The target is a nucleoid-associated protein from a marine sediment metagenome.

Target sequence: MNKKIVGESGAGLVKITLNYLGKAIQVEIDDLIFKETDKQLVSDLFVAALNNVFEKYDTIIKEQIAKTYGIGKNTSLPPLMPGTNGFKN

Starting antibody Fv, numbered sequentially along each chain: VH: QVQLKQSGPGLVQPSQSLSITCTVSGFSLTSYGVHWVRQSPGKGLEWLGVIWSGGGTSYNTPFTSRLSINKDNSKSQVFFKMNSLQSNDTAIYYCARQPNDYDTYFDYWGQGTLVTVSA VL: DILLTQSPVILSVSPGERVSFSCRASQSVSIVLHWYQQRTNGSPRLLIKYVRKLESGIPSRFSGSGSGTDFTLSINSVESEDIADYYCQQSRSSPTTFGAGTKLELK

Backbone model:
């Protein structure tokens, strides 16, 4: 209930926190980002942090559901969050 | 204890192929990309290519025709192969880990493999 | 490809001195610049990422600054264990590239 899932990019320059309901509850932005004039880099870092936190959320919540209901890890669960793969793949 | 261990030194005849195996421990190849970088007196540190966590590859342009990177996730091994070596390919070859798919810097490096291409 | 020019080629200092390493890029790399240390017969070791973010386990005497095309690595009080070659790396543009290095040696 008070558990949080943190995604990040740029070695922590951008951090995005979700709760276990998938609601975004915090964004932490390093001062380097506020001074940055390369808008494409800043945008890319935010996208990367979002994709990172979505991937973590999907993995953690699926594992939690599997533990709570005694469901095997190989059971097909629907995706919980949009696109969690292939940012740089 | 993250480690990348490379196969030993090599003497290679001109026009032959180089193969290096990078065996990793302390992390999964399904979660981290592995890069190859070489170091030579002529060009210093030079990025060669990467195999991503998902298995895709990208190569530096001069090497696209002769470099192949593959892996076996279950054996925790990355395989580097470069064809048609010449004397200017004499270098120390490193495998190196990228800490996540989004930030391209290398937090752990192999010990290096000295490759000498005979004249 | 983005060229990184490091200067000087060699820095000779006495223990306890402050030293600075310069890295200049041929075009802007914003803040996507990293620093490595390499001791004799060793592999490169990550020191600093994104200009000034210290890697875990790196002593606080190391610091970095800069943005765009001009970057500096500093050691505020050189110790004998700091004798090594130092390299900058940009990863703003593919391919990622490295400077030619600066050797730090004792007088």
């Amino acid at each position: 209930m008070n558990k949080k899932i943190v995604g990040e990019s740029g070695a922590g320059l951008v951090k995005i926190t979700l709760n276990y309901l998938g609601k975004a509850i915090q964004v932490e932005i390093d001062d380097l980002i506020f001074k940055e004039t390369d808008k494409q880099l800043v945008s890319d870092l935010f996208v990367a942090a979002l994709n990172n936190v979505f991937e973590k959320y999907d993995t953690i919540i699926k594992e939690q559901i599997a533990k709570t209901y005694g469901i095997g890890k190989n059971t097909s669960l629907p995706p919980l969050m949009p696109g969690t793969n292939g940012f740089k793949n | 204890q993250v480690q990348l261990k490379q196969s030993g030194p090599g003497l290679v005849q001109p026009s032959q192929s180089l193969s290096i195996t990078c065996t990793v421990s302390g992390f999964s190849l399904t979660s981290y990309g592995v890069h190859w970088v070489r170091q030579s007196p002529g060009k210093g540190l030079e990025w060669l290519g990467v195999i991503w966590s998902g298995g895709g590859t990208s190569y530096n342009t001069p090497f696209t025709s002769r470099l192949s990177i593959n892996k076996d996730n279950s054996k925790s091994q990355v395989f580097f192969k470069m064809n048609s070596l010449q004397s200017n390919d004499t270098a120390i070859y490193y495998c190196a880990r990228q800490p996540n798919d989004y930030d391209t810097y290398f937090d752990y490096w192999g010990q290096g493999t000295l490759v000498t291409v005979s004249a | 490809d983005i060229l990184l020019t490091q200067s000087p080629v060699i820095l000779s200092v006495s223990p306890g001195e402050r030293v600075s390493f310069s890295c200049r890029a041929s075009q802007s790399v914003s803040i996507v610049l990293h620093w490595y240390q390499q001791r004799t017969n060793g592999s490169p070791r990550l020191l600093i990422k994104y200009v000034r973010k210290l890697e875990s386990g790196i002593p606080s005497r190391f610091s970095g600054s800069g943005s765009g095309t001009d970057f500096t690595l500093s050691i505020n009080s050189v110790e004998s264990e700091d004798i090594a070659d130092y390299y900058c790396q940009q990863s703003r543009s593919s391919p990622t590239t490295f400077g030619a290095g600066t050797k730090l040696e004792l007088k």

Every structure and binding effect here is computed, and none has been tested by experiment.

## Round 1: VH 101, VL 31

We change VH aspartate 101 to histidine and VL isoleucine 31 to lysine, and the predicted grip loosens. In CDR-L1, Ile31 only grazes the target, whereas lysine forms a salt bridge with target Glu36 and a hydrogen bond to the Leu32 backbone. In CDR-H3, His101 gives up a faint touch on target Lys88. New polar contacts are no guarantee of a gain, so we keep the starting design.

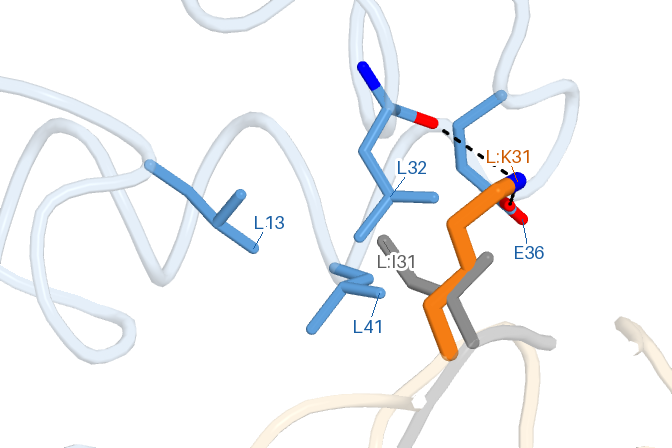
VL isoleucine 31 to lysine near target Leu13, Leu32 and Glu36, with the old side chain gray, the new orange and the target blue. Throughout, dashed lines are the polar contacts of just the one model drawn; the text goes by what most predictions agree on, which may be fewer bonds.

## Round 2: VH 101, VL 31

Applied to the starting binder, VH aspartate 101 to tryptophan with VL isoleucine 31 to lysine is predicted to be very detrimental. No reliable pose emerges. Only position 101 differs from the previous variant, which suggests tryptophan is too bulky there.

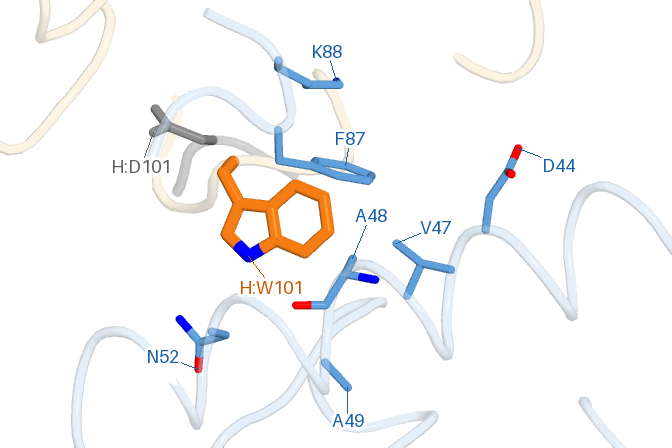
VH aspartate 101 to tryptophan, overlaid on the earlier pose near target Ala48, Asn52 and Lys88.

## Round 3: VH 56, VL 30

Next come VH glycine 56 to serine and VL serine 30 to alanine, a predicted improvement. In CDR-H2, Ser56 adds a hydrogen bond to the backbone of target Asn89. Ala30 trades hydrogen bonds with target Glu36 and Asp38 for packing against Asp38. Either change could be responsible, and both carry forward.

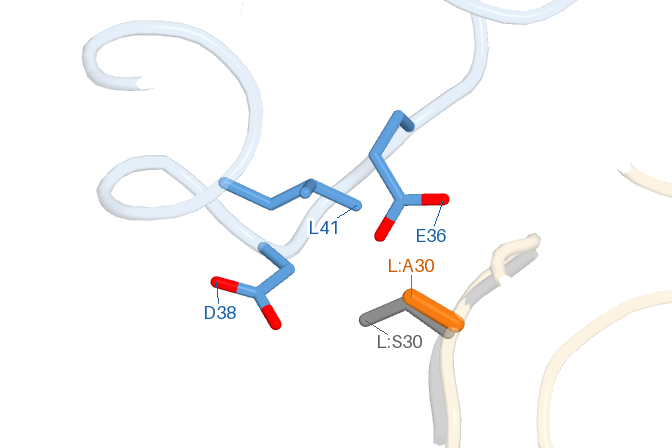
VL serine 30 to alanine beside target Glu36, Asp38 and Leu41.

## Round 4: VH 54 and 56, VL 92

With VH glycine 54 to serine, VH serine 56 to leucine and VL arginine 92 to histidine, the modeled grip weakens. In CDR-L3, Arg92 pairs with target Asp38 and lies against Leu41; the shorter, mostly neutral histidine manages only a hydrogen bond to Asp38. Leu56 swaps its backbone bond for packing on target Lys88, which position 54 still just brushes. The lost polar anchors may explain the decline.

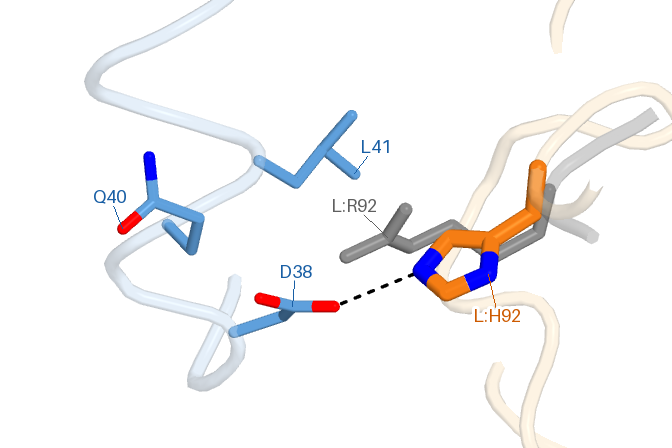
VL arginine 92 to histidine near target Asp38, Gln40 and Leu41.

## Round 5: VH 102 and 103

Changing VH tyrosine 102 to asparagine and aspartate 103 to isoleucine is predicted to harm binding. The tyrosine spans target helix residues Asp44, Leu45 and Ala48, while asparagine reaches only Ala48. Isoleucine's side chain cannot replace the hydrogen bonds from Asp103 to the backbone of target Gly10 and Ala11. Both losses plausibly matter.

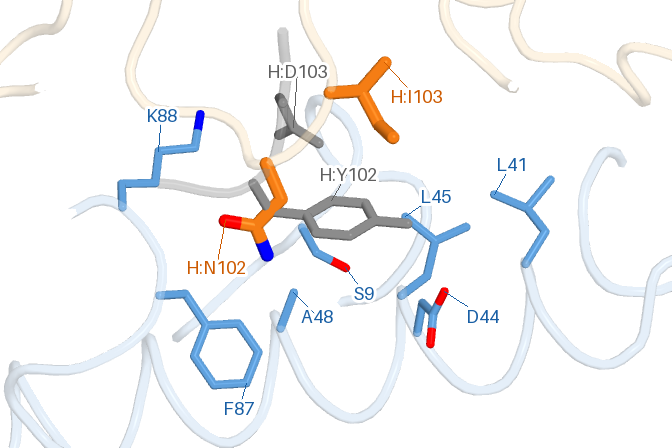
VH tyrosine 102 to asparagine and aspartate 103 to isoleucine, with target Ser9, Asp44, Leu45 and Ala48.

## Round 6: VH 53, 101 and 105

For VH serine 53 to alanine, aspartate 101 to serine and tyrosine 105 to phenylalanine, the prediction is essentially no change. Positions 53 and 101 let go of target Lys88. Losing Asp101 removes a salt bridge there, but also a like-charge encounter with target Glu55, so the effects may cancel. Phe105 still rests on target Ala11. We keep the round 3 design.

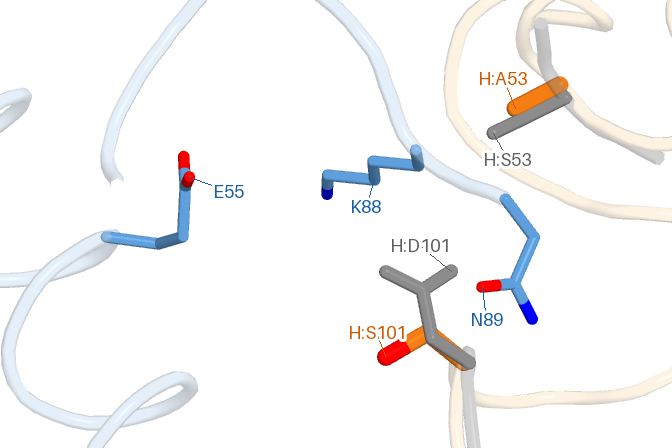
VH aspartate 101 to serine and serine 53 to alanine near target Glu55, Lys88 and Asn89.

## Round 7: VH 105, VL 30

With VH tyrosine 105 to leucine and VL alanine 30 to serine, the computed grip slackens. Ser30 regains a hydrogen bond to target Glu36, but Leu105 loses contact with target Ala11. Since phenylalanine holds that contact, a ring may be needed to reach it.

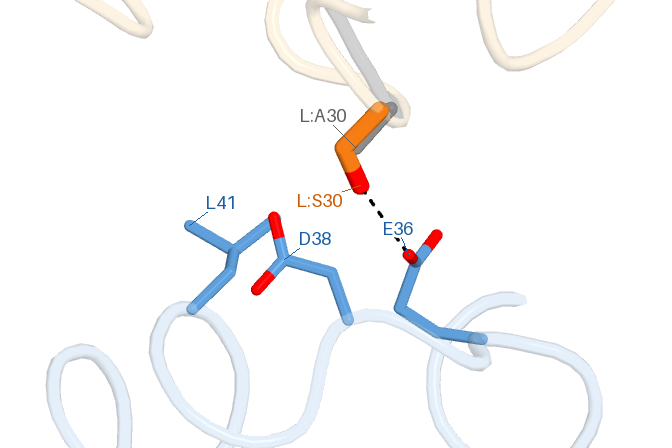
VL alanine 30 to serine beside target Glu36 and Asp38.

## Round 8: VH 56, VL 50

Together, VH serine 56 to leucine and VL tyrosine 50 to leucine are predicted to be highly damaging. The pose becomes uncertain. Ser56 had bonded to target Asn89, and Tyr50, in CDR-L2, had covered target Gly10 and Leu13. Leu56 allows a pose in round 4, so suspicion falls on losing the flat ring, which suits the exposed backbone of a glycine.

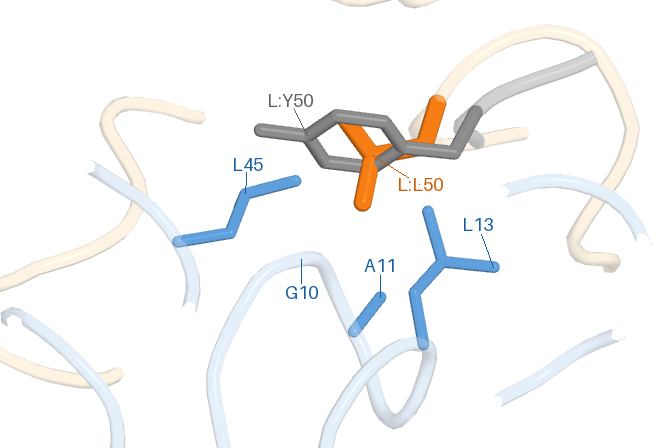
VL tyrosine 50 to leucine near target Gly10, Ala11 and Leu13.

## Round 9: VH 102, VL 30

Now we try VH tyrosine 102 to leucine and VL alanine 30 to serine, a steep predicted regression. No dependable pose remains. The starting design accommodates Ser30, so the likelier cause is that leucine cannot replace tyrosine along the target helix.

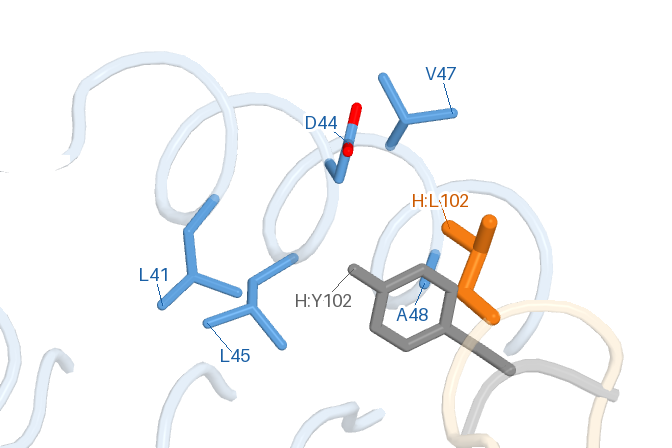
VH tyrosine 102 to leucine by target Asp44, Leu45 and Ala48.

## Round 10: VH 102, VL 30

With VH tyrosine 102 to tryptophan and VL alanine 30 to glycine, the predicted grip loosens sharply. The larger ring meets target Ala48 and Asn52 but leaves Asp44 and Leu45. Gly30 no longer packs on target Asp38, and VH Trp52 loses target Asn89. Aromatic character alone seems insufficient at 102, though the glycine may share the blame.

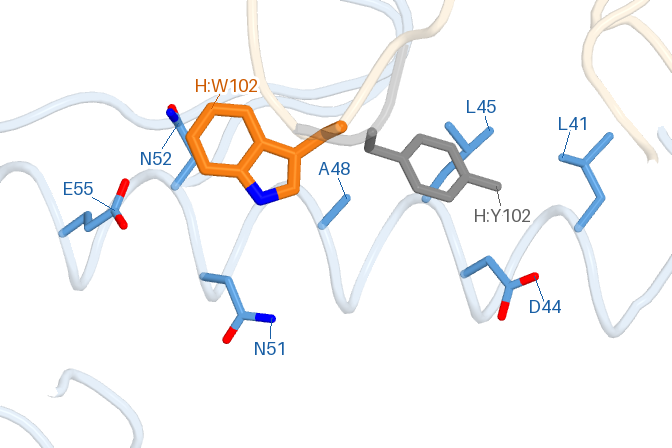
VH tyrosine 102 to tryptophan near target Asp44, Leu45, Ala48 and Asn52.

## Round 11: VL 30 and 50

Changing VL alanine 30 to phenylalanine and tyrosine 50 to threonine is expected to hurt binding badly. The model cannot place this binder with confidence. Phenylalanine may crowd target Asp38, while threonine is probably too small to cover target Gly10 and Leu13.

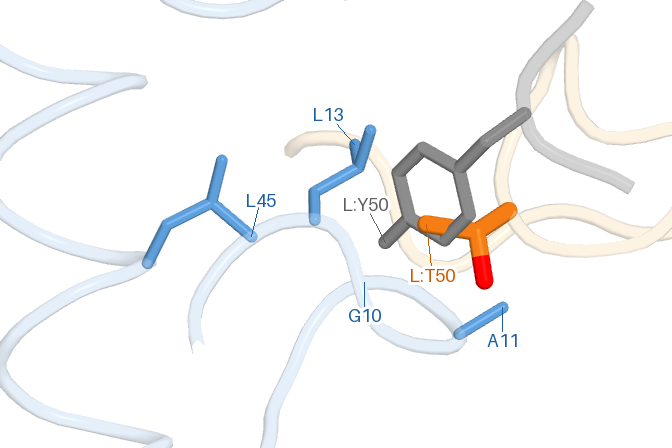
VL tyrosine 50 to threonine near target Gly10, Leu13 and Leu45.

## Round 12: VH 33, VL 51 and 52

We change VH glycine 33 to isoleucine, VL valine 51 to leucine and VL arginine 52 to aspartate, and predicted binding improves on the best design so far. The longer Leu51 reaches target Leu32, and VL Ile31 now nestles against target Leu13 and Leu32. This hydrophobic packing may outweigh losing Arg52's salt bridge with target Asp30 and its own contact with Leu32. Ile33 makes no lasting contact. All three changes carry forward.

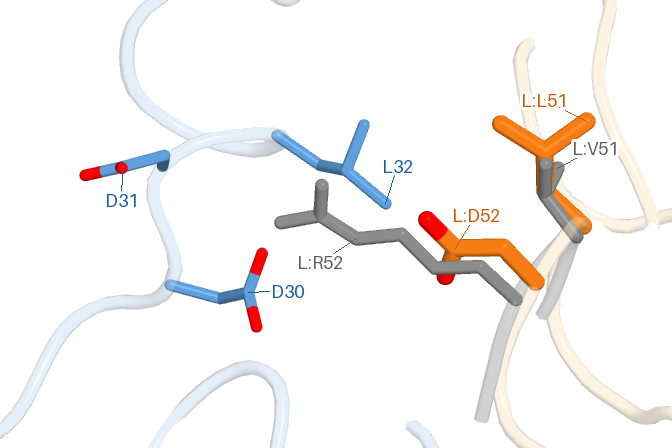
VL arginine 52 to aspartate and valine 51 to leucine beside target Asp30, Asp31 and Leu32.

## Round 13: VH 105, VL 92

With VH tyrosine 105 to isoleucine and VL arginine 92 to glutamine, the modeled grip is far weaker, and no trustworthy pose appears. Neutral glutamine cannot form Arg92's salt bridge with target Asp38. Tyr105 only skims target Ala11 by now, so the charge may matter more, though we cannot separate the two.

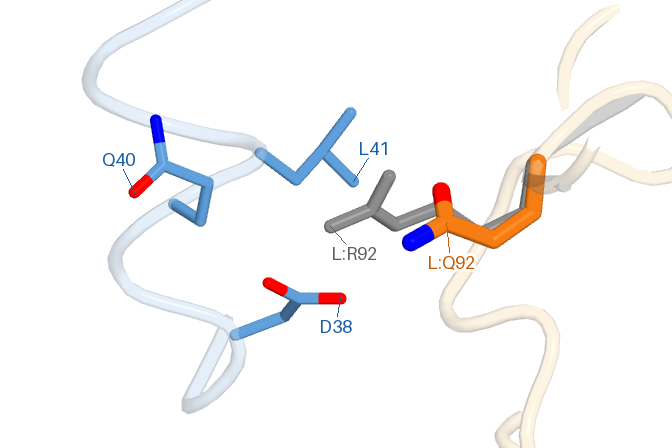
VL arginine 92 to glutamine, overlaid on the earlier pose near target Asp38 and Leu41.

## Round 14: VH 56, VL 31

Applied together, VH serine 56 to histidine and VL isoleucine 31 to glutamine are predicted to be strongly unfavorable. The pose is unresolved. Polar glutamine probably suits target Leu13 and Leu32 poorly, and histidine may be too large to keep serine's bond to target Asn89.

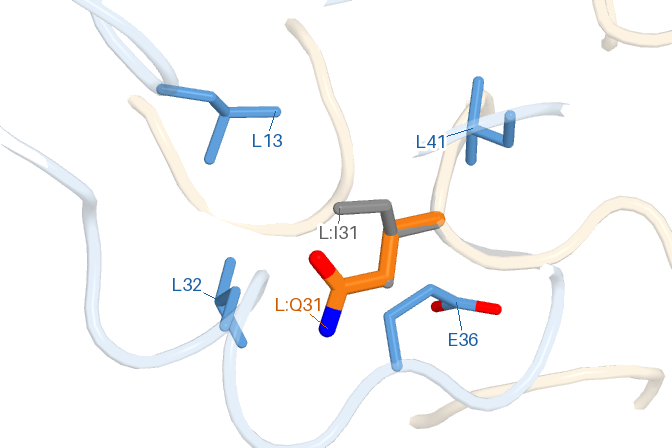
VL isoleucine 31 to glutamine, overlaid on the earlier pose near target Leu13 and Leu32.

## Round 15: VH 56, VL 51 and 52

Next are VH serine 56 to arginine, VL leucine 51 to tyrosine and VL aspartate 52 to glutamate, a predicted step back. Tyr51 and Glu52 both touch target Leu32, but VL Ile31 loses its packing on target Leu13 and Leu32, perhaps displaced by the added bulk. Arg56 leans on target Asn89 without the hydrogen bond.

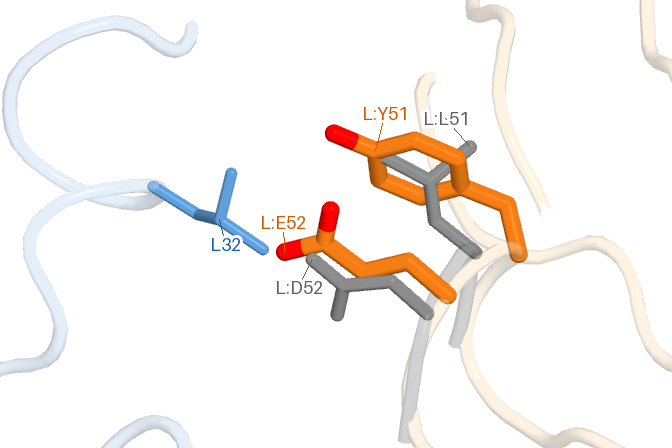
VL leucine 51 to tyrosine and aspartate 52 to glutamate beside target Leu32.

## Round 16: VH 52, VL 32 and 51

With VH tryptophan 52 to glutamine, VL valine 32 to methionine and VL leucine 51 to isoleucine, the computed grip loosens greatly. Gln52 loses the ring's contact with target Asn89. Met32 still meets target Leu41, but VL Arg92 no longer does. Ile51 scarcely reaches target Leu32, and VL Ile31 slips off it too. Shape appears to matter even among hydrophobic side chains.

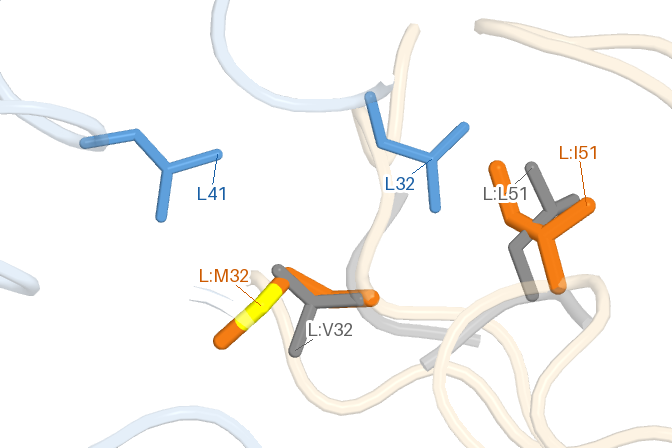
VL valine 32 to methionine and leucine 51 to isoleucine near target Leu32 and Leu41.

## Round 17: VL 31 and 50

Changing VL isoleucine 31 to threonine and tyrosine 50 to lysine is predicted to impair binding severely. No convincing pose forms. Both original residues pack on target Leu13, and their polar or charged replacements probably cover that greasy surface poorly.

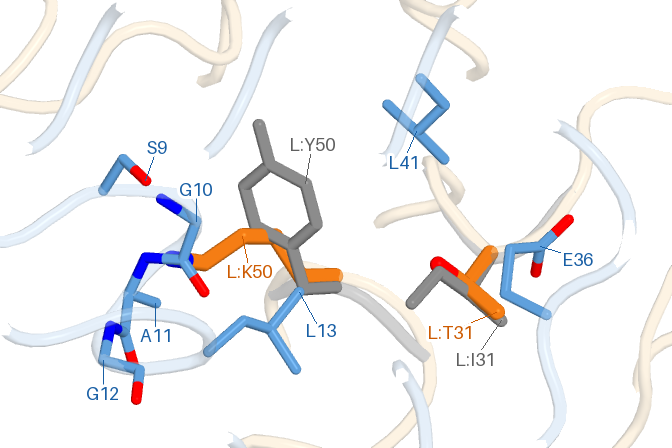
VL tyrosine 50 to lysine and isoleucine 31 to threonine, overlaid on the earlier pose near target Gly10 and Leu13.

## Round 18: VH 100 and 104

We change VH asparagine 100 to threonine and threonine 104 to valine, a predicted advance on the best design so far. Neither position holds a steady target contact before or after, so direct contacts do not explain it. VH Asp101 no longer sits near target Glu55, hinting that a subtly reshaped CDR-H3 eases repulsion. Both changes stay.

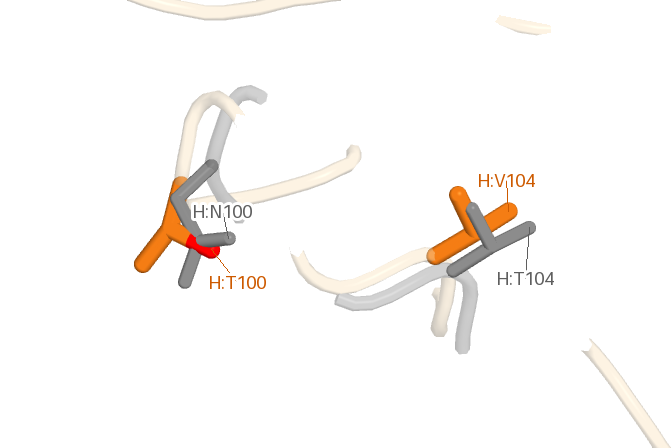
VH asparagine 100 to threonine and threonine 104 to valine, with no target residue close enough to draw.

## The resulting design

The best design overall combines rounds 3, 12 and 18. It is predicted to bind far better than the start, with a confidently modeled interface.

Its sequence: VH: QVQLKQSGPGLVQPSQSLSITCTVSGFSLTSYIVHWVRQSPGKGLEWLGVIWSGGSTSYNTPFTSRLSINKDNSKSQVFFKMNSLQSNDTAIYYCARQPTDYDVYFDYWGQGTLVTVSA VL: DILLTQSPVILSVSPGERVSFSCRASQSVAIVLHWYQQRTNGSPRLLIKYLDKLESGIPSRFSGSGSGTDFTLSINSVESEDIADYYCQQSRSSPTTFGAGTKLELK

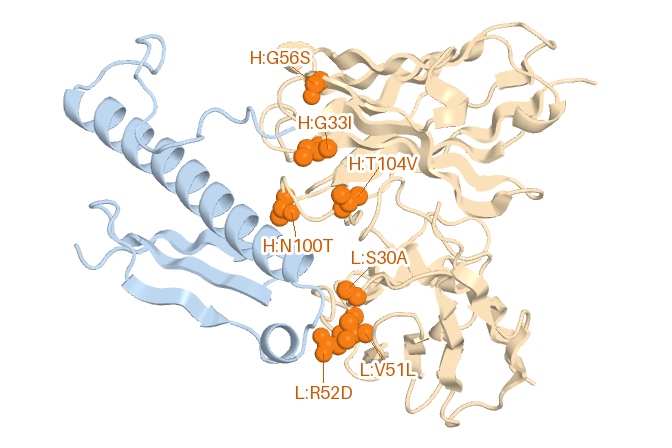
The whole final complex, target pale blue and binder pale orange, with side chains that differ from the start as orange spheres.

## What this target wants

Because changes came in groups, the preference at each position is an inference. The predictions favor hydrophobic cover for target Leu13, Leu32 and Leu41, supplied by VL Ile31, Leu51 and Val32. They favor tyrosine at VL 50, over target Gly10 and Leu13, and at VH 102, along the helix from Asp44 to Ala48. VH Trp52 adds a ring against target Asn89.

Around that packing, the favored design keeps polar anchors: VL Arg92 with target Asp38, VH Asp103 with the backbone of target Gly10, and VL Lys53, never varied, with target Asp30. Small side chains seem to suit VH 56 and VL 30.

The predictions argue against replacing either of those tyrosines, putting polar residues at VL 31, removing the charge at VL 92, dropping the ring at VH 105 or adding bulk at VH 101. On this target, an extra salt bridge or hydrogen bond appears to be a poor trade if it costs well-fitted packing.